Mutating a nanobody against an EVE domain-containing protein

The target is an EVE domain-containing protein: MTTIDVMTTADNSASSAAHRYWLMKSEPDECSIDDALAASGATVPWTGVRNYQARNFMRDEMRIGDGVLFYHSSCPEPGIAGIAEVASGTRTDPTQFDPQSPYVDPKSSPDKPRWLLLDVKALRKTRLLSLGELREHAELANLKVLQRGNRLSITEVDKVDWDCILNLLA

The starting nanobody, numbered sequentially along its chain: QVQLQESGGGLVQPGGSLRLSCIASGRNLSDYPFGWFRQVPGKERTFVSGINWDGDETYYVNSVKGRFTISRDRAKNTVYLQMNSLKPEDTAVYYCAAFGPLMRNGYWGQGTQVTVSS

In silico complex, binder last:
């Protein structure tokens, strides 16, 4: 038996200082933070992404253990409603192949799928930090969800903004 | 909440044309991809055409390619389906759908009847 066989690989999530942070939009009528927390293992497959930039974030940049601001969108009071984390790597989003699904993409094929999903684990519900309240904080002026014309369902949150937001949620 | 309303259906002779409209209310459509679906009585609803959230990429089932054109008017919050060279097999109720991340079912309109008959 070699020394390699007795070694345990260190879990990179345990050294989370290198992790990145994201904001991910969900309509609460479809999947609220409460729905996500009630799911098996508090984990939901993040299906239905059909924007290339958001798909590329999931494929190329998001990693297990990255922090997630669970953001309620397209509702009477949009805003940050919870904290979550990325819980898996990407896999094929099967809804792109179903001709009865609104998510079907006839240009996609199983051997070269265009659309991916990953799992997101909800960690806790927070108070609502509304879009209106976020706009009142000058220190968050660079937060992507506040930028005019930004329509992306997944945006990166730099560590300074993440820390600021977590302090506001405390 | 998104509400979708189709219009523009009707009776038309083979070879004719119709333009379907889908007007969304309750929110800005630019955040959602759209699809047109159709349903013949006794059969499942099936995909016809789609347009992505950017509005730059369009999709068609093979049976309508070259005859149908999907488009979007962002100022009017409206998606269109131009249907040319209509055939009797295009007869169906046509539905507009909008969908986004984590939506199991999406938003659906009530449908508009298209009948192609001589």
């Amino acid at each position: 038996m070699t020394t390699i066989d007795v070694m345990t690989t260190a879990d990179n999530s345990a050294s989370s200082a290198a992790h990145r942070y994201w904001l991910m939009k969900s309509e609460p009528d479809e999947c609220s933070i409460d729905d996500a927390l009630a799911a098996s293992g508090a984990t939901v497959p993040w299906t239905g992404v059909r924007n290339y930039q958001a798909r590329n974030f999931m494929r190329d940049e998001m990693r297990i253990g990255d922090g997630v601001l669970f953001y309620h969108s397209s509702c009477p009071e949009p805003g940050i409603a919870g904290i979550a984390e990325v819980a898996s790597g990407t896999r094929t989003d099967p809804t792109q192949f179903d001709p009865q699904s609104p998510y079907v993409d006839p240009k996609s094929s199983p051997d070269k799928p265009r659309w991916l999903l990953l799992d997101v684990k909800a960690l806790r519900k927070t108070r609502l930090l509304s879009l209106g309240e976020l706009r009142e904080h000058a220190e968050l002026a660079n937060l992507k969800v506040l930028q005019r014309g930004n329509r992306l369902s997944i945006t990166e949150v730099d560590k300074v903004d993440w820390d600021c937001i977590l302090n506001l949620l405390a | 909440q998104v509400q979708l309303q189709e219009s523009g259906g009707g009776l038309v002779q083979p070879g004719g044309s119709l333009r379907l409209s889908c007007i969304a209310s309750g929110r800005n459509l630019s955040d959602y991809p759209f699809g047109w679906f159709r349903q013949v009585p006794g059969k499942e609803r099936t995909f016809v055409s789609g347009i992505n959230w950017d509005g730059d990429e369009t999709y068609y089932v093979n049976s309508v390619k070259g005859r149908f054109t999907i488009s979007r008017d962002r100022a009017k919050n409206t998606v269109y389906l131009q249907m040319n060279s209509l055939k009797p097999e295009d007869t169906a109720v046509y539905y507009c759908a909008a969908f986004g991340p984590l939506m199991r079912n999406g938003y659906w309109g009530q449908g508009t009847q298209v009948t192609v008959s001589s």

All structures here are computed, so every effect on binding is a prediction rather than a measurement.

1. What does G100→K/L102→M do in the binder's CDR3 loop? Result: The design ranks lower, and the starting sequence remains the incumbent. Originally, the backbone of G100 hydrogen-bonds to target Y103, while L102 rests against target C31 and W46 and pairs its backbone with that of target T47. The mutant cannot be placed reliably on the target, so contacts cannot explain the drop.

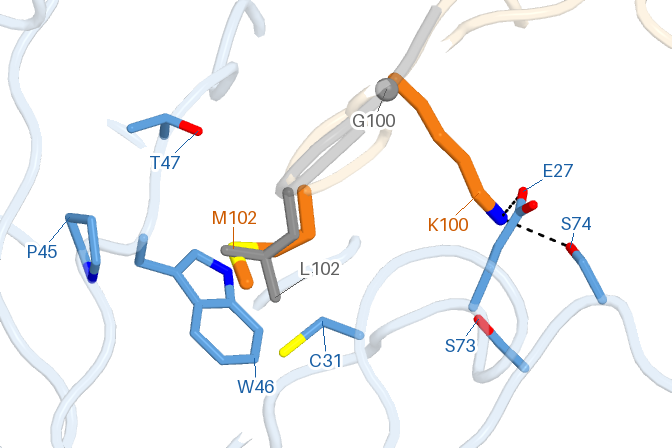
G100→K/L102→M near target E27, C31, W46 and S74, with old side chains gray, new ones orange and target residues blue. Here and below, any dashes link polar atoms that lie close in one sampled model; the discussion ignores those that don't recur across predictions.

2. How does W53→D/Y59→T/F99→G, which removes aromatic rings from CDR2 and CDR3, fare? Result: Predicted affinity rises sharply, making this the incumbent. W53 lay against target N51, R151 and L152, whereas D53 hydrogen-bonds to N51. T59 keeps target P106 and K107 but loses D105, and G99 gives up nearly all the ring's packing with target P102 and Y103. Elsewhere, binder P33, F37 and R45 gain contacts with target R50, V104 and Q100, respectively. Less bulk may let the nanobody settle better, though no single mutation can take the credit.

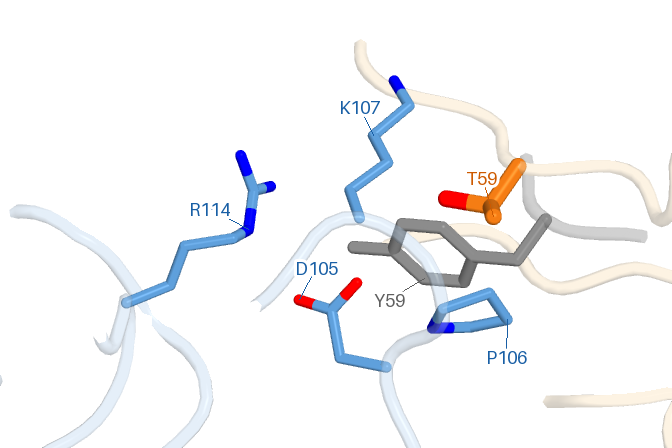
Y59→T beside target D105, P106, K107 and R114.

3. What happens with A97→H/G99→R at the base of CDR3? Result: It ranks far lower and is dropped. In the incumbent, A97 only grazes target P102, and G99 target Y103. Larger side chains may crowd this target loop, but there is no dependable model of the complex to confirm it.

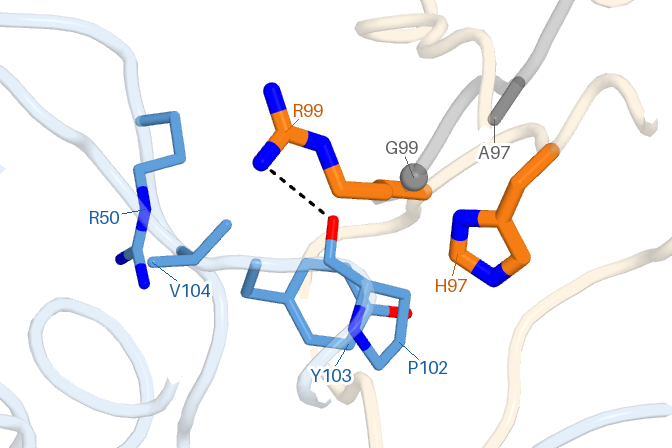
A97→H/G99→R with target R50, P102, Y103 and V104.

4. What about L102→M on its own? Result: Predicted affinity rises, and the mutation is carried forward. Methionine preserves leucine's contacts with target C31 and W46 and the backbone bond to T47, and also reaches target S26, V44 and P45. Its longer, unbranched side chain probably follows this largely nonpolar patch more closely, outweighing the lost packing between binder E44 and target Q100.

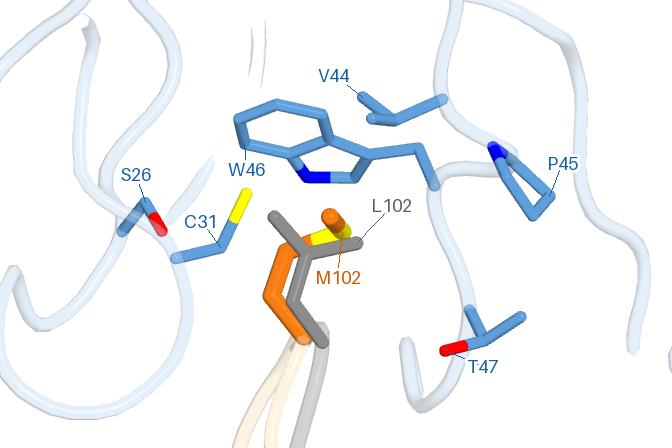
L102→M among target S26, C31, V44, P45, W46 and T47.

5. Where does P33→I/G100→A, spanning CDR1 and CDR3, land? Result: It ranks higher and becomes the incumbent. P33 only brushed target R50, but I33 packs against both R50 and target Y103, plausibly because a branched hydrocarbon suits the arginine's stem and the tyrosine's ring. A100 retains the backbone bond to target Y103. In CDR2, D54 trades its salt bridge with target R151 for contacts with target N51 and Y52, and D53 loses its bond to N51. The two mutations' effects are not separated.

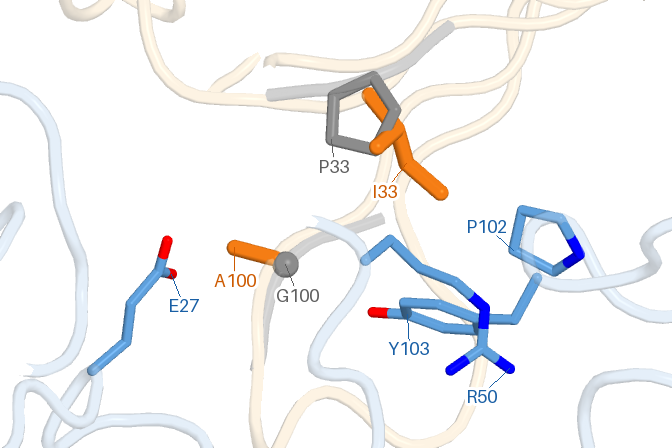
P33→I/G100→A with target E27, R50, P102 and Y103.

6. How does G99→L alone affect the design? Result: Predicted affinity falls steeply, so glycine stays. Leucine packs against target P102 and Y103, much as the original phenylalanine did, while binder D54 loses its hold on target Y52. A side chain here may prop the nanobody in a less favorable position, at a cost the added local contact does not repay.

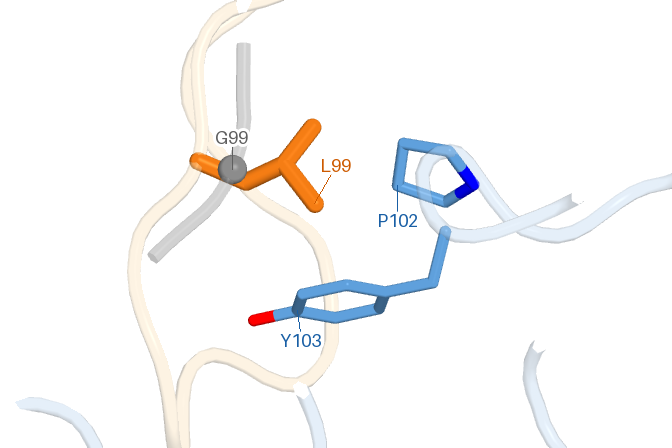
G99→L next to target P102 and Y103.

7. What comes of I33→N/N52→S/M102→L, one mutation in each CDR? Result: The design ranks far below the incumbent. N33 makes only glancing contact with target R50 and Y103, and L102 gives up target V44 and P45. Binder position 52 hardly meets target R50 with either side chain. Lost nonpolar packing is a likely cause, consistent with design 4 for position 102.

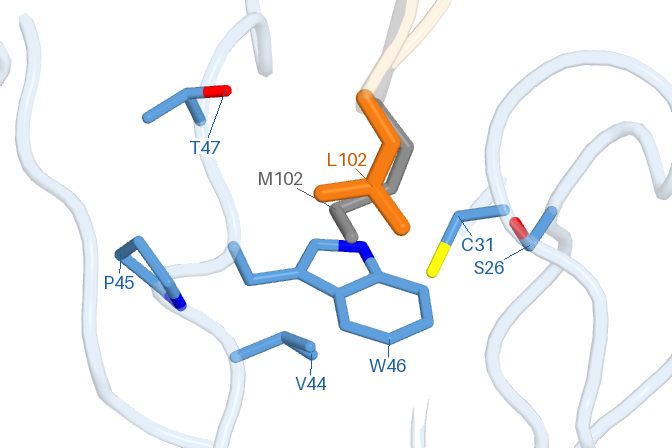
M102→L with target C31, V44, P45 and W46.

8. What is the effect of Y32→H/I33→A/P101→K? Result: The combination is severely damaging to predicted binding and is discarded. In the incumbent, Y32 hydrogen-bonds to target E27 and S74, I33 covers target R50 and Y103, and P101 in CDR3 sits against target G48, V49 and S153. All are put at risk, but the mutant's placement is too uncertain to say which matters most.

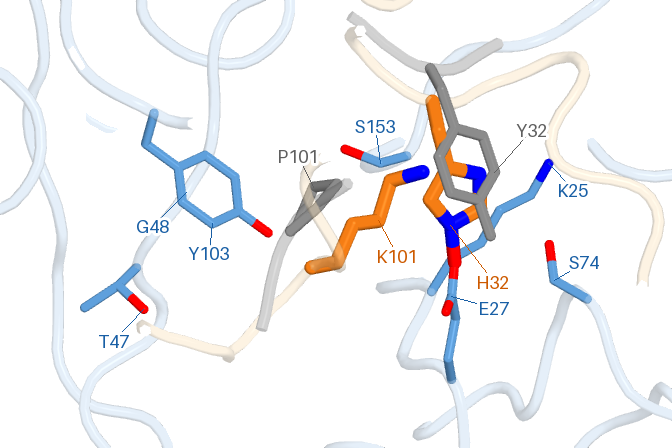
Y32→H and P101→K near target K25, E27, G48, S74 and S153.

9. How does E57→R/M103→Y, in CDR2 and CDR3, compare? Result: It ranks far lower, and the incumbent holds. R57 still leans on target Y52 but loses the hydrogen bond to it and the salt bridges to target K107 and R114. The binder's new tyrosine exchanges contacts with target E30 and Y103 for backbone-mediated bonds to target T47. Positive charge near a basic patch, a rearranged CDR3, or both could be responsible.

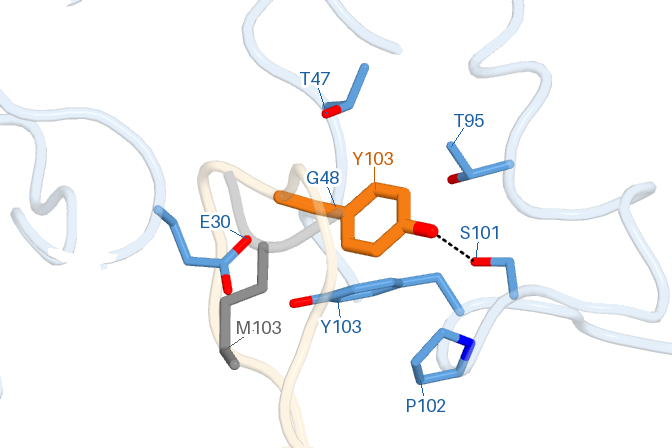
Binder M103→Y with target E30, T47, G48 and Y103.

10. And E57→V by itself? Result: The mutation is tolerated, with about the same rank, and is not adopted. Valine keeps the packing with target Y52 but loses that hydrogen bond and the salt bridges to target K107 and R114. Binder D53 and D54 gain hydrogen bonds to target N51, which may compensate. The salt bridges thus seem dispensable, and their loss alone is unlikely to explain design 9.

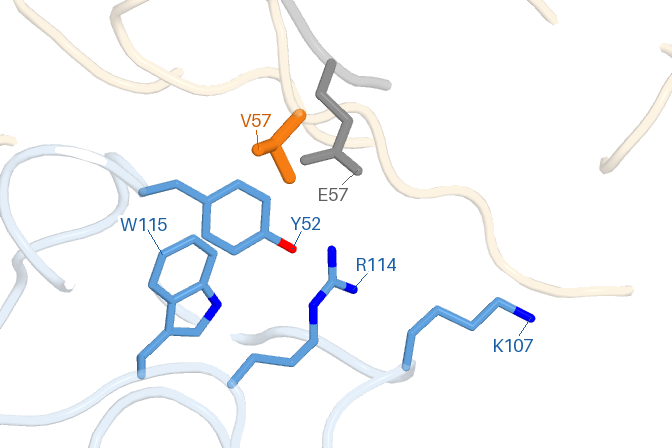
E57→V beside target Y52, K107, R114 and W115.

11. What follows from N52→D/M102→Y? Result: Predicted affinity falls a long way, and neither mutation is kept. Binder N52 only skimmed target R50, while M102 nestled among target C31, V44, P45 and W46. A rigid ring may not fit where leucine and methionine do, but this is conjecture, as the pair yields no trustworthy bound structure.

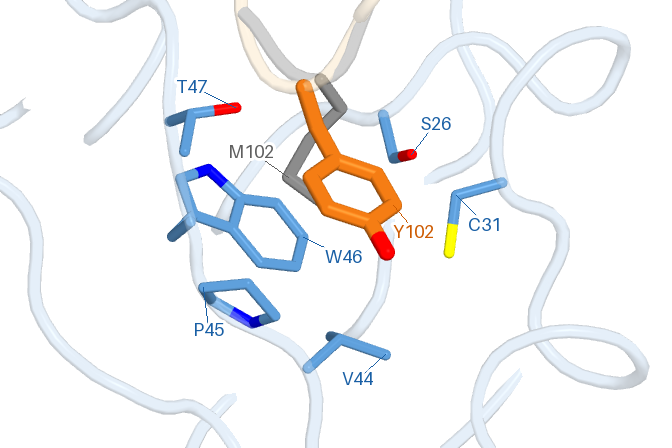
M102→Y among target S26, C31, V44, P45 and W46.

12. What does R27→Y/A100→P change? Result: Predicted affinity is essentially level, so the incumbent stays. In CDR1, Y27 loses arginine's hydrogen bond to the backbone of target S74 but spreads across target S74, C75 and P76. P100 adds packing with target E27 and keeps the backbone bond to target Y103. Binder D54 meanwhile lets go of target Y52, and the gains and losses may simply cancel.

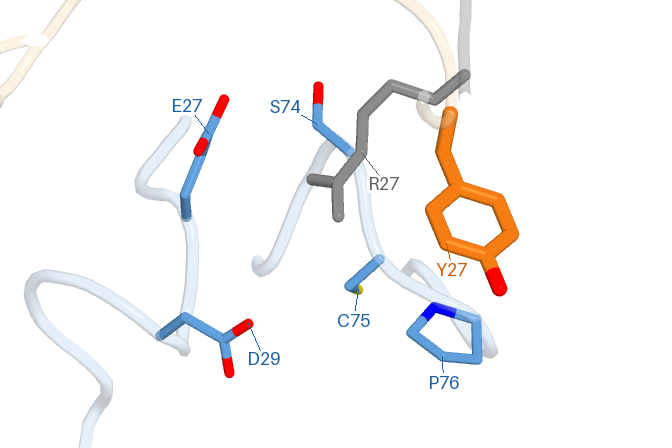
R27→Y near target E27, D29, S74, C75 and P76.

13. How does A100→K/R104→P in CDR3 turn out? Result: The design ranks higher and takes over as incumbent. K100 keeps the backbone bond to target Y103, lies along target E27 and hydrogen-bonds to target S73 and S74. Binder M103 also gains contact with E27. Lysine seems well matched to this acidic, hydroxyl-rich spot, while P104, which like the arginine makes little contact, might stiffen the loop. K100 and M102 ranked lower together in design 1, so their value apparently depends on the surrounding sequence.

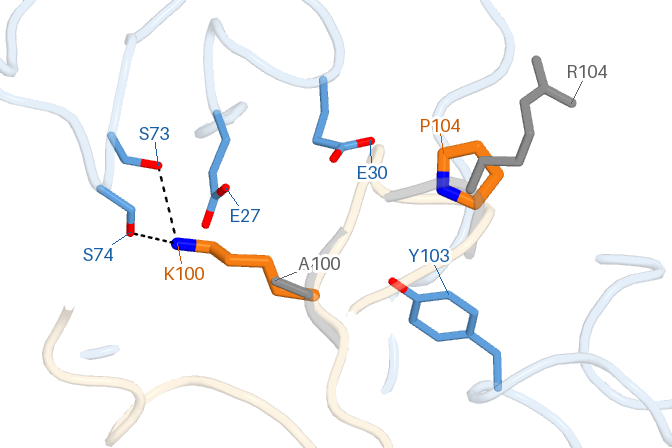
A100→K/R104→P with target E27, E30, S73, S74 and Y103.

14. What about E57→F/A97→N/P101→L? Result: These mutations are predicted to be highly damaging and are left behind. They replace the glutamate that pairs with target K107 and R114, the alanine near target P102, and the proline against target G48, V49 and S153. No convincing binding arrangement emerges, leaving the cause unresolved.

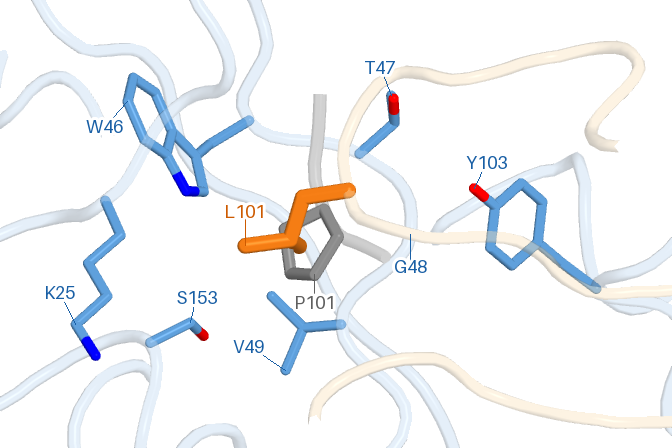
P101→L near target W46, G48, V49, Y103 and S153.

15. Where does D31→H/G99→N place? Result: It ranks far lower than the incumbent. In CDR1, H31 contacts target R151 as the aspartate did. N99 presses on target P102 and Y103, while binder K100 loses its bond to target S74 and M102 its contact with target S26. The histidine may contribute, but the pattern echoes design 6 and suggests that even a polar side chain at binder position 99 gets in the way.

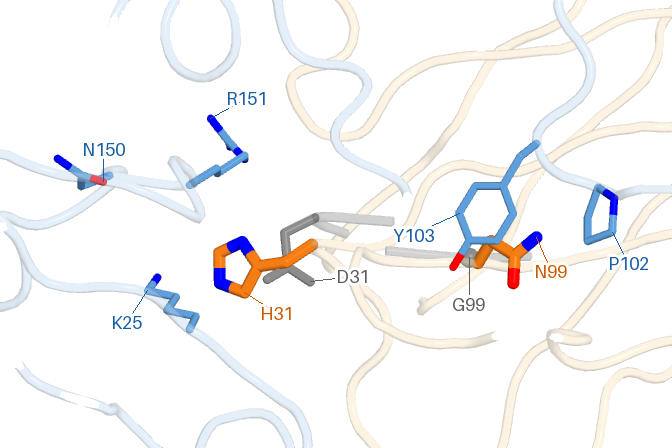
D31→H/G99→N with target P102, Y103, N150 and R151.

16. What does P101→L do alone? Result: Predicted affinity falls sharply, and proline is retained. Leucine still meets target G48 and V49 but swaps target S153 for W46. Its binder neighbors both lose something: K100 its bond to target S73, and M102 its packing with target S26. Proline's compact ring probably holds the loop in a shape that positions them both.

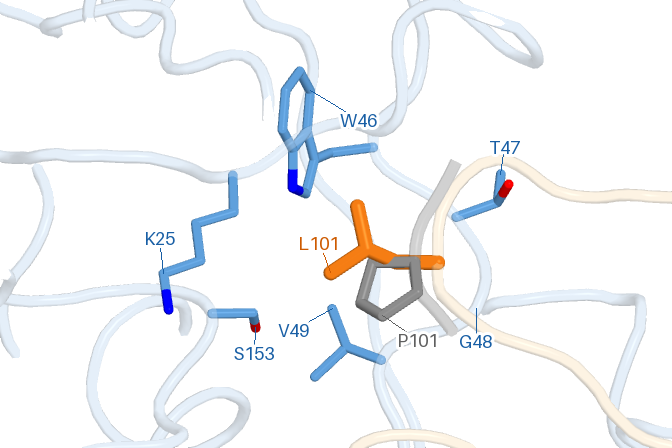
P101→L beside target K25, W46, G48, V49 and S153.

17. How does T59→Y/N105→G fare? Result: It ranks lower and is set aside. The restored tyrosine touches target D105 and K107 but lacks threonine's contact with target P106. Binder position 105 remains at the fringe of target P102. A poorer fit in CDR2 or a more flexible CDR3 could each account for the decline.

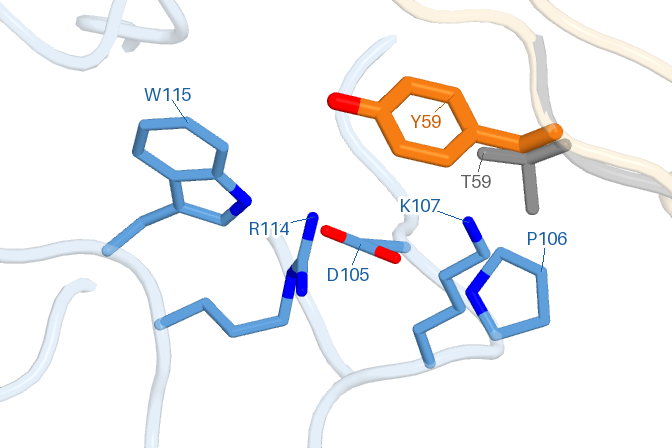
T59→Y with target D105, P106, K107, R114 and W115.

18. What happens with Y32→F/I33→T in CDR1? Result: Predicted affinity falls, and the incumbent stands. Lacking a hydroxyl, F32 cannot hydrogen-bond to target E27, and the smaller T33 loses the packing with target R50 and Y103. Binder R27 and Y107 also lose bonds to target S74 and E27, respectively. Either mutation may loosen this side of the interface.

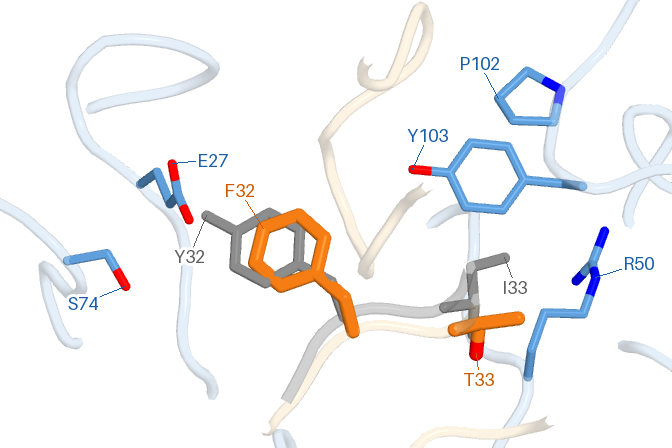
Y32→F/I33→T near target E27, R50, S74, P102 and Y103.

The best overall is design 13, which ranks far higher than the start and has a confidently predicted interface. It carries P33→I/W53→D/Y59→T/F99→G/G100→K/L102→M/R104→P.

Its sequence is: QVQLQESGGGLVQPGGSLRLSCIASGRNLSDYIFGWFRQVPGKERTFVSGINDDGDETTYVNSVKGRFTISRDRAKNTVYLQMNSLKPEDTAVYYCAAGKPMMPNGYWGQGTQVTVSS

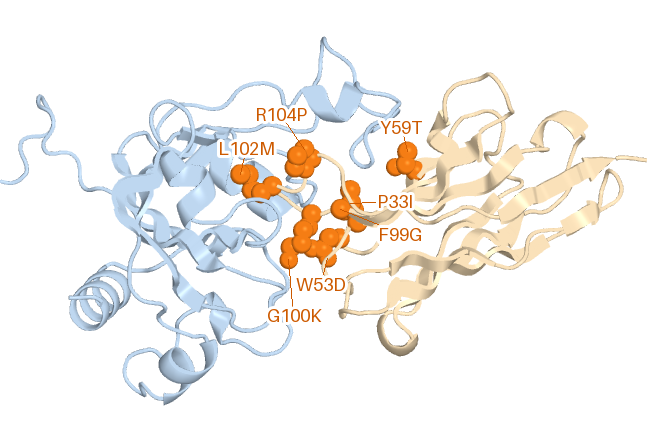
The whole final complex, with the target pale blue, the binder pale orange and side chains that differ from the start as orange spheres.

Against this target, the predictions favor a precisely shaped CDR3. Single mutations give the clearest evidence: glycine at binder position 99 beside target P102 and Y103, proline at 101 against target G48, V49 and S153, and flexible methionine at 102 in the patch around target C31, V44 and W46. Combined mutations also support lysine at binder position 100 near target E27, S73 and S74, a branched nonpolar residue at 33, a hydrogen-bonding tyrosine at 32, and small polar residues at 53 and 59. The binder's framework aromatics F37, F47 and W108 cover target P102, V104 and P106, though they are never varied.

Binder positions 27 and 57 appear more forgiving. Above all, the predictions favor avoiding a side chain at 99 and keeping the proline at 101. Less certainly, they disfavor larger residues at 97, tyrosine at 102 or 103, and a positive charge at 57 facing target K107 and R114.